Interviewer: The target is a DUF664 domain-containing protein from Streptomyces: MLEAWLDFHRATLALKCSGLNDDQLRLAAASPSSMTLLGLVQHLTEVERNWFQRVFAGQDVPPVFGENNIDGYVLRPDRGLDEALAVWQAEVARGRELIADASLEYARHNGHADLIREQIDGVTGA

The starting minibinder is: MSPEERERRRRFKLSIAYDLIDLSKAFKALAEQIDDPEERRADLRLLDESIRALEEEVERIKRAS

Predicted complex (target, then binder):
């Protein structure tokens, strides 16, 4: 359930940014804040880091865009959409890696018999 | 699973669900600025569905303790 809505929001943001020039991405369009589409990409990047690196993995990592930009809404003239998307996609990939690693550790500690069966089924199921 | 780990996983899921609700509200604020009324209404309808579904998930997670 949550994963599907997370993927929906990730895809929706990328789609909304598509085909817009730099000026359009920087337009403040929403109340109550000076929210912009480019700012939302940076904000979601920070939210992704918080979910997976801080809350899930317990890591003490700095904000992606600096200590004076904890929520990610402060824009830089020299950081456009391509860079913001690349950084965001890196955080998404890092989060997926952390989830995958934790699942393997859980299986190793709590499902030894299930792990042995998986090995056997993979060999015989060929 | 220890009670402490179960609660940690519960808090993690709630953190995601609450932040996705807030993100959906942010997308709604941007969608209100869309000039095309058909596109605006379609986007707002989808985002309202997102919020409703996520609020139901929050309640489901709270009851699962």
């Amino acid at each position: 359930m949550l994963e599907a809505w997370l993927d929906f929001h990730r895809a929706t943001l990328a789609l909304k940014c598509s085909g817009l020039n730099d000026d359009q991405l920087r337009l403040a369009a929403a109340s109550p804040s000076s929210m912009t589409l480019l700012g939302l990409v940076q904000h979601l990047t920070e939210v992704e880091r918080n979910w997976f690196q801080r809350v899930f993995a317990g890591q003490d990592v700095p904000p992606v865009f600096g200590e004076n930009n904890i929520d990610g809404y402060v824009l830089r003239p020299d950081r456009g959409l391509d860079e913001a998307l690349a950084v965001w996609q890196a955080e998404v990939a890092r989060g997926r890696e952390l989830i995958a690693d934790a699942s393997l550790e859980y299986a190793r500690h709590n499902g030894h018999a299930d792990l042995i069966r998986e090995q056997i089924d993979g060999v015989t199921g060929a | 699973m220890s009670p402490e780990e179960r609660e940690r996983r519960r808090r993690f899921k709630l953190s995601i669900a609450y932040d996705l609700i807030d993100l959906s509200k942010a997308f709604k604020a941007l969608a209100e600025q869309i000039d095309d009324p058909e596109e605006r209404r379609a986007d707002l309808r989808l985002l309202d569905e997102s919020i409703r579904a996520l609020e139901e998930e929050v309640e489901r997670i709270k009851r699962a303790s």

Designer: All structures and binding outcomes here are computed predictions, not measurements.

Interviewer: Binder E57, on helix 2, rests against target M1 and L2. Does E57W improve recognition of the target?

Designer: No, predicted recognition worsens. The tryptophan keeps target L2 and reaches T124 but leaves M1, while binder K13 and F27 each lose a contact. Its bulk may unsettle the wider fit.

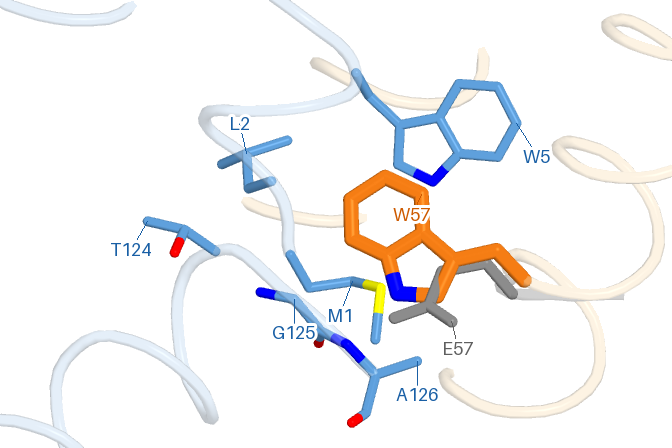
E57W beside target M1, L2 and T124, with the old side chain gray, the new one orange and target residues blue. The close-ups each come from a single predicted structure, whose polar contacts are dashed; a bond that most other predictions lack is treated as absent in the text.

Interviewer: Binder S15, on helix 1, grazes target W51. Is S15Y a help, a hindrance, or neither?

Designer: A predicted hindrance. The tyrosine hydrogen-bonds to target N50 and lies against W51 and V55, but contacts with target V47 and L2 are lost elsewhere, perhaps outweighing the gain.

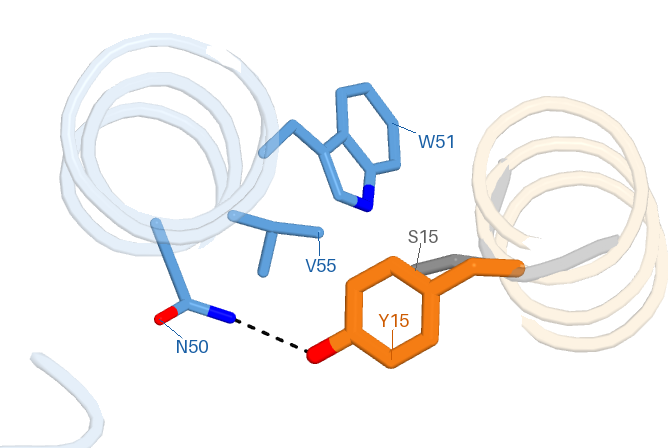
S15Y with target N50, W51 and V55.

Interviewer: Binder A17 just brushes target L2. How does A17L affect the bound state?

Designer: Its modelled stability is about the same, so the parent stays. Leucine settles against target L2, but helix 2 loses contacts with target W5 and L2, possibly an even trade.

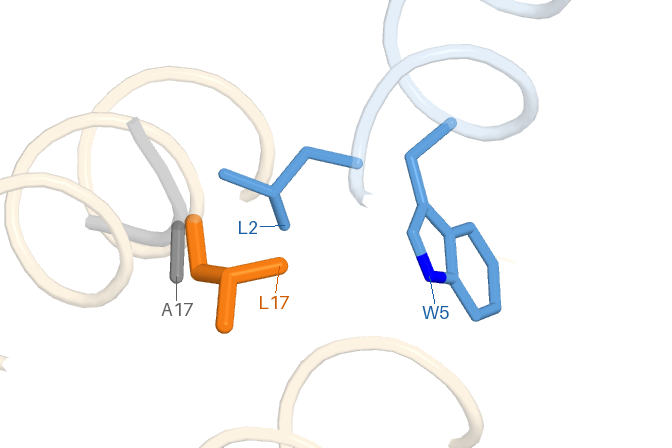
A17L near target L2 and W5.

Interviewer: Binder D19 touches target V47 and hydrogen-bonds to W51. Is D19W better, worse, or the same as the parent?

Designer: Worse, in the prediction. The ring contacts target H43, L44, V47 and W51, but the hydrogen bond disappears. That polar link seems worth more than the added surface.

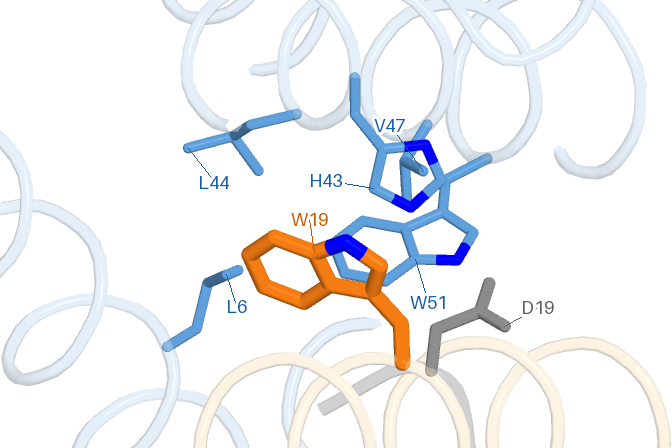
D19W among target H43, L44, V47 and W51.

Interviewer: Binder K13 lies against target L2. Could K13R give a tighter hold?

Designer: Yes, a tighter hold is predicted, and this becomes the parent. Arginine keeps target L2, adds G122 and hydrogen-bonds to the E118 backbone. Its longer reach and extra hydrogen-bond donors probably help.

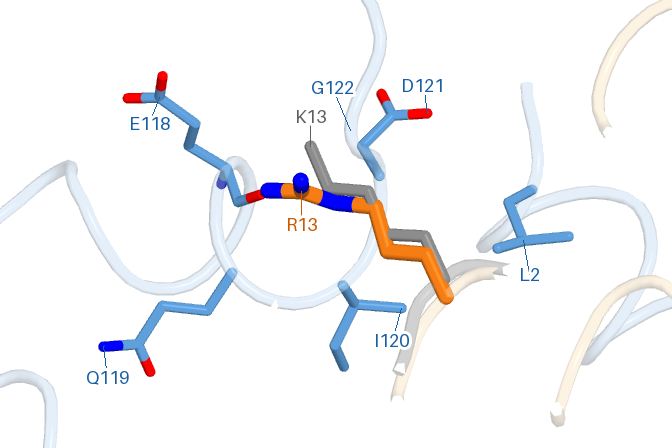
K13R with target L2, E118 and G122.

Interviewer: Binder F27 contacts target H9, T12, L13, K16 and L40. Would F27L bind less well than the parent?

Designer: No, it is expected to bind better, and it is carried forward. Leucine only skims target H9, T12, L13 and L40, so the contacts don't explain the gain. The ring may have been crowding the site.

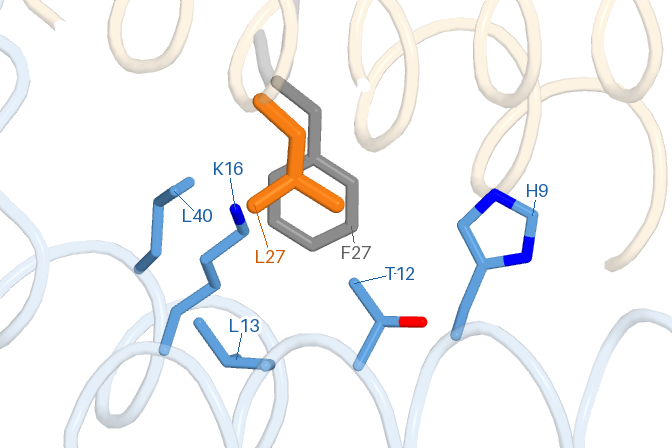
F27L facing target H9, T12, L13, K16 and L40.

Interviewer: Binder R9 hydrogen-bonds to target Q119, and binder S50 sits against target W5. Does R9L/S50A improve recognition?

Designer: Yes, computed recognition improves, and both substitutions join the parent. Leucine meets target F56, while alanine stays on target W5. Both put a nonpolar group against an aromatic ring, and alanine favors a helix, so either could be responsible.

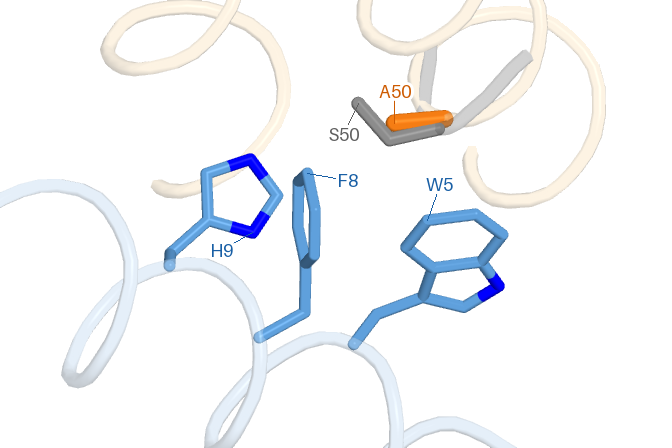
S50A beside target W5, F8 and H9.

Interviewer: Binder L20 nestles among target W5, L6, H9 and W51. What is your verdict on L20F?

Designer: A large predicted hindrance. No reliable bound arrangement emerges, so the new contacts are unknown. A rigid ring is plausibly too big for the space leucine fills.

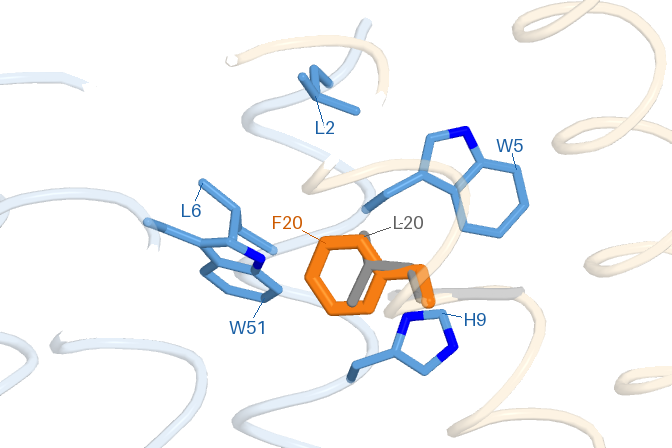
L20F with target W5, L6, H9 and W51.

Interviewer: Binder F12 touches target W51, F52, V55, F56 and I99, and binder A53 touches target W5. What does F12I/A53I do to the bound state?

Designer: The modelled complex is greatly destabilised. Binder I12 keeps only target V55 and F56, while binder I53 stays on target W5. Poorer filling of the hydrophobic patch is a likely cause, though this step cannot separate the substitutions.

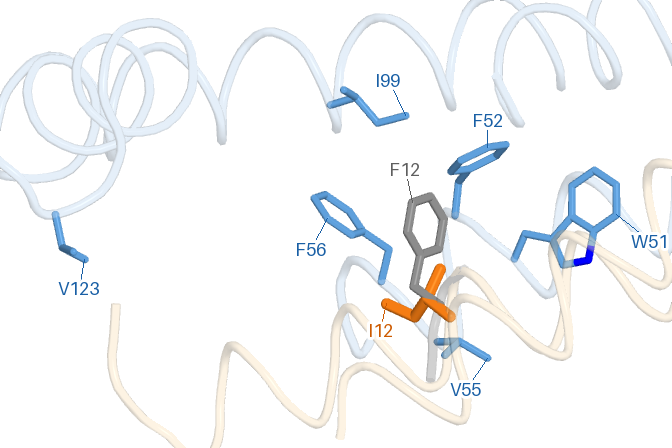
F12I against target W51, F52, V55, F56 and I99.

Interviewer: Binder L23 meets target H9 and L44, and binder R60 grazes target M1. How does L23S/R60N compare with the parent?

Designer: It is predicted to be far worse. Serine keeps both neighbours and hydrogen-bonds to target H9, but binder S24 loses its own bond to that histidine. Asparagine makes no lasting contact. Reduced hydrophobic burial may matter, though neither substitution is tested alone.

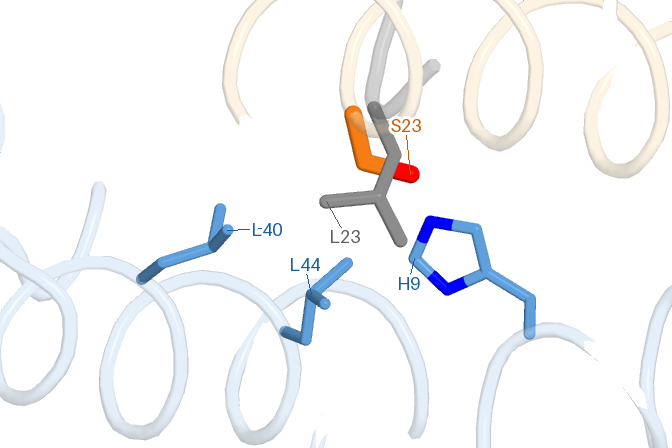
L23S near target H9, L40 and L44.

Interviewer: Binder R8 brushes target V55 and F56, and binder E57 rests on target L2. Could R8L/E57Y tighten the hold?

Designer: No, the computed hold is much looser. Leucine only skims target V55, tyrosine covers target M1 and L2, and binder L9 leaves target F56. These peripheral positions may prefer charged side chains, but either change could be to blame.

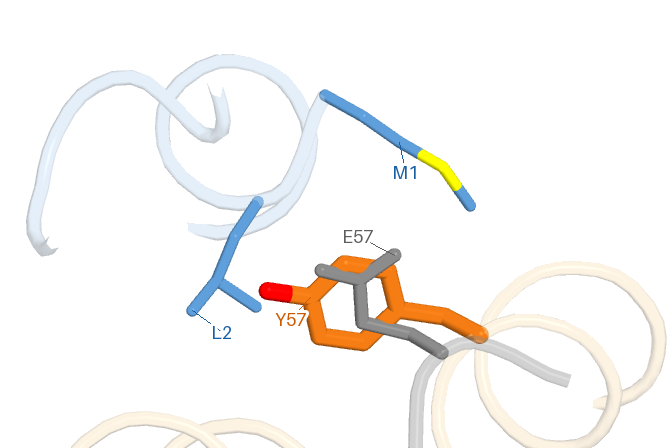
E57Y beside target M1 and L2.

Interviewer: Binder D22 has no stable contact with the target. Would D22P bind less well?

Designer: Yes, weaker binding is predicted. Proline makes no lasting contact either. It lacks the backbone hydrogen a helix needs, so it probably distorts helix 1, consistent with binder L20 losing target W5.

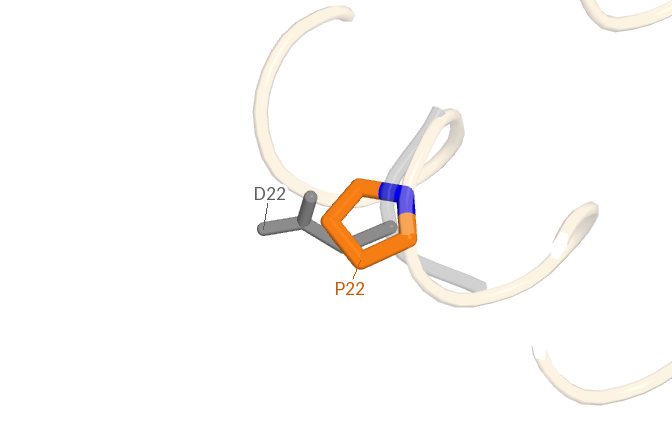
D22P, with no target residue close enough to draw.

Interviewer: Back to binder R8 and its light touch on target V55 and F56. Does R8M improve recognition?

Designer: No, predicted recognition worsens, although methionine settles onto target F56. The contacts don't account for this. As with R8L/E57Y, the lost charge may matter.

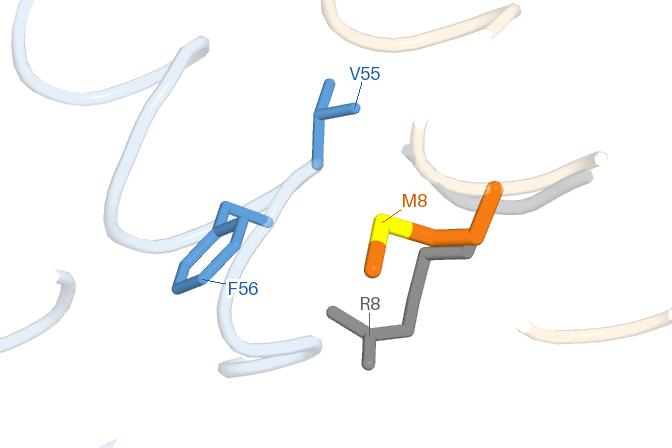
R8M with target V55 and F56.

Interviewer: Binder L20 contacts target W5, L6, H9 and W51, and binder L23 contacts target H9 and L44. Does L20Y/L23I help or hinder?

Designer: It hinders greatly in the prediction. Tyrosine trades target W5 for L44, and isoleucine only grazes target H43 and L44. Together with L20F, this suggests that rings fit position 20 poorly, though the isoleucine may contribute.

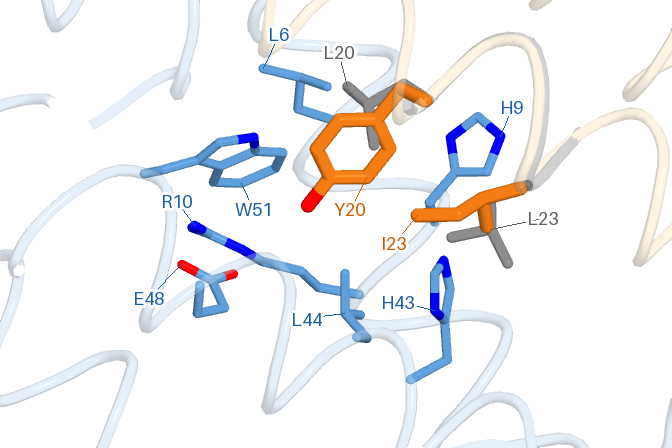
L20Y/L23I among target L6, H9, H43, L44 and W51.

Interviewer: Binder R13 lies against target L2, and binder A50 against target W5. How would you characterise the impact of R13Y/A50I?

Designer: The computed bound state is strongly destabilised. Tyrosine keeps target L2, and isoleucine touches target W5 and F8, so the contacts offer little explanation. Lost charge at position 13 or crowding at 50 are both plausible.

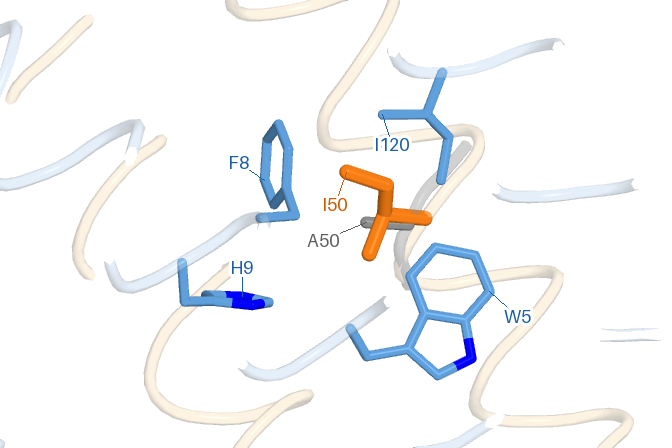
A50I near target W5, F8 and H9, with the old binder laid onto the new pose.

Interviewer: Binder S24 hydrogen-bonds to target H9. Is S24Q better, worse, or the same?

Designer: Worse, as modelled. Glutamine keeps the bond, but binder F12 loses target I99 and binder L23 loses target L44. Accommodating the longer side chain may shift the helix.

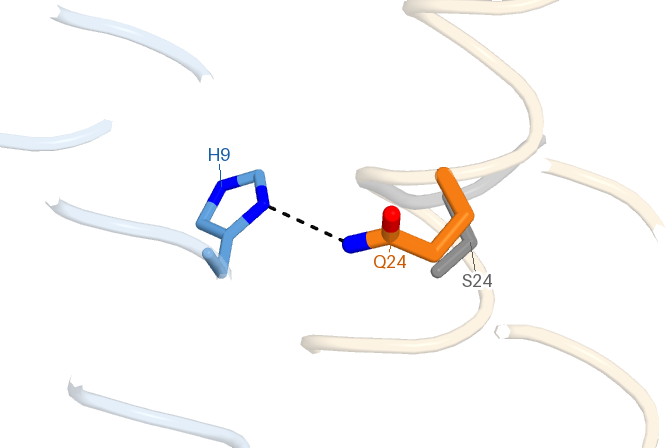
S24Q beside target H9.

Interviewer: Binder R13 touches target L2 in the parent. Could R13D give a tighter hold?

Designer: No, a looser hold is expected, though aspartate still touches target L2. A short, negative side chain may be ill suited to the region around target E118, which arginine reaches in the K13R step.

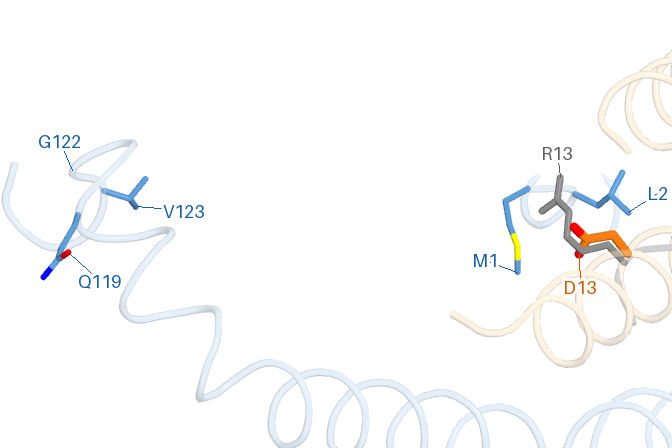
R13D with target L2, Q119 and G122.

Interviewer: Binder E49 only just reaches target W5. Would E49F bind less well?

Designer: No, about as well by prediction, and the parent stays. Phenylalanine lies against target W5, but helix 2 already covers that ring, so more contact may add little.

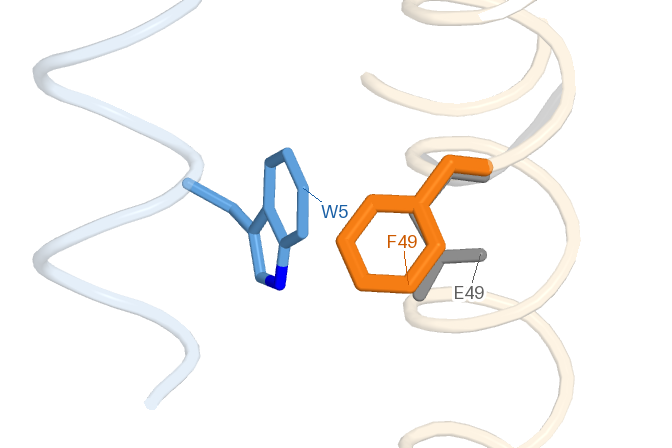
E49F next to target W5.

Interviewer: Binder L23 sits against target H9 and L44, and binder A50 against target W5. Does L23F/A50Y improve recognition?

Designer: No, predicted recognition worsens sharply. Phenylalanine adds target L13, L40 and H43, while tyrosine touches target W5, F8 and H9 and hydrogen-bonds to the W5 backbone. Despite these contacts, either ring may strain an already close fit.

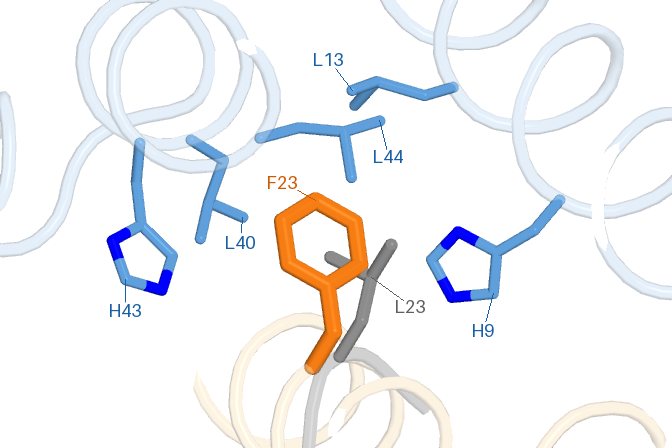
L23F among target H9, L13, L40, H43 and L44.

Interviewer: Which design is best overall?

Designer: The one carrying R9L/K13R/F27L/S50A, predicted to bind far better than the start, with a confidently modelled interface: MSPEERERLRRFRLSIAYDLIDLSKALKALAEQIDDPEERRADLRLLDEAIRALEEEVERIKRAS

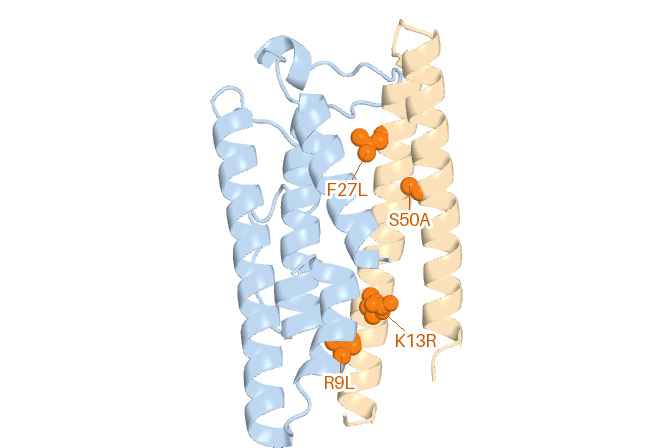
The final complex, with the target pale blue, the binder pale orange and the substituted side chains as orange spheres.

Interviewer: What does this target want from a binder?

Designer: The predictions favor a closely fitted hydrophobic face on helix 1. Binder L9 and the aromatic F12 cover the patch around target F56, and binder I16 spans target L2 and W51. Leucine suits binder positions 20, 23 and 27, near target H9, while binder A26 and L30 meet target M35. On helix 2, binder A50, A53 and L54 cover target W5, and binder L46 and L47 meet target F8.

They also favor a few polar residues: binder D19 hydrogen-bonded to target W51, the small binder S24 bonded to target H9, and arginine at binder position 13, although its backbone bond does not persist in the final model. Binder D43 forms a salt bridge with target K16, but no step tests it.

The predictions argue against rings at binder positions 20 and 27, proline within helix 1, and replacing binder R8 or E57 with hydrophobic groups. Bulk at positions 50 and 53 also looks risky, though that evidence comes only from paired substitutions. Throughout, they favor side chains sized to their site over those that simply touch more of the target.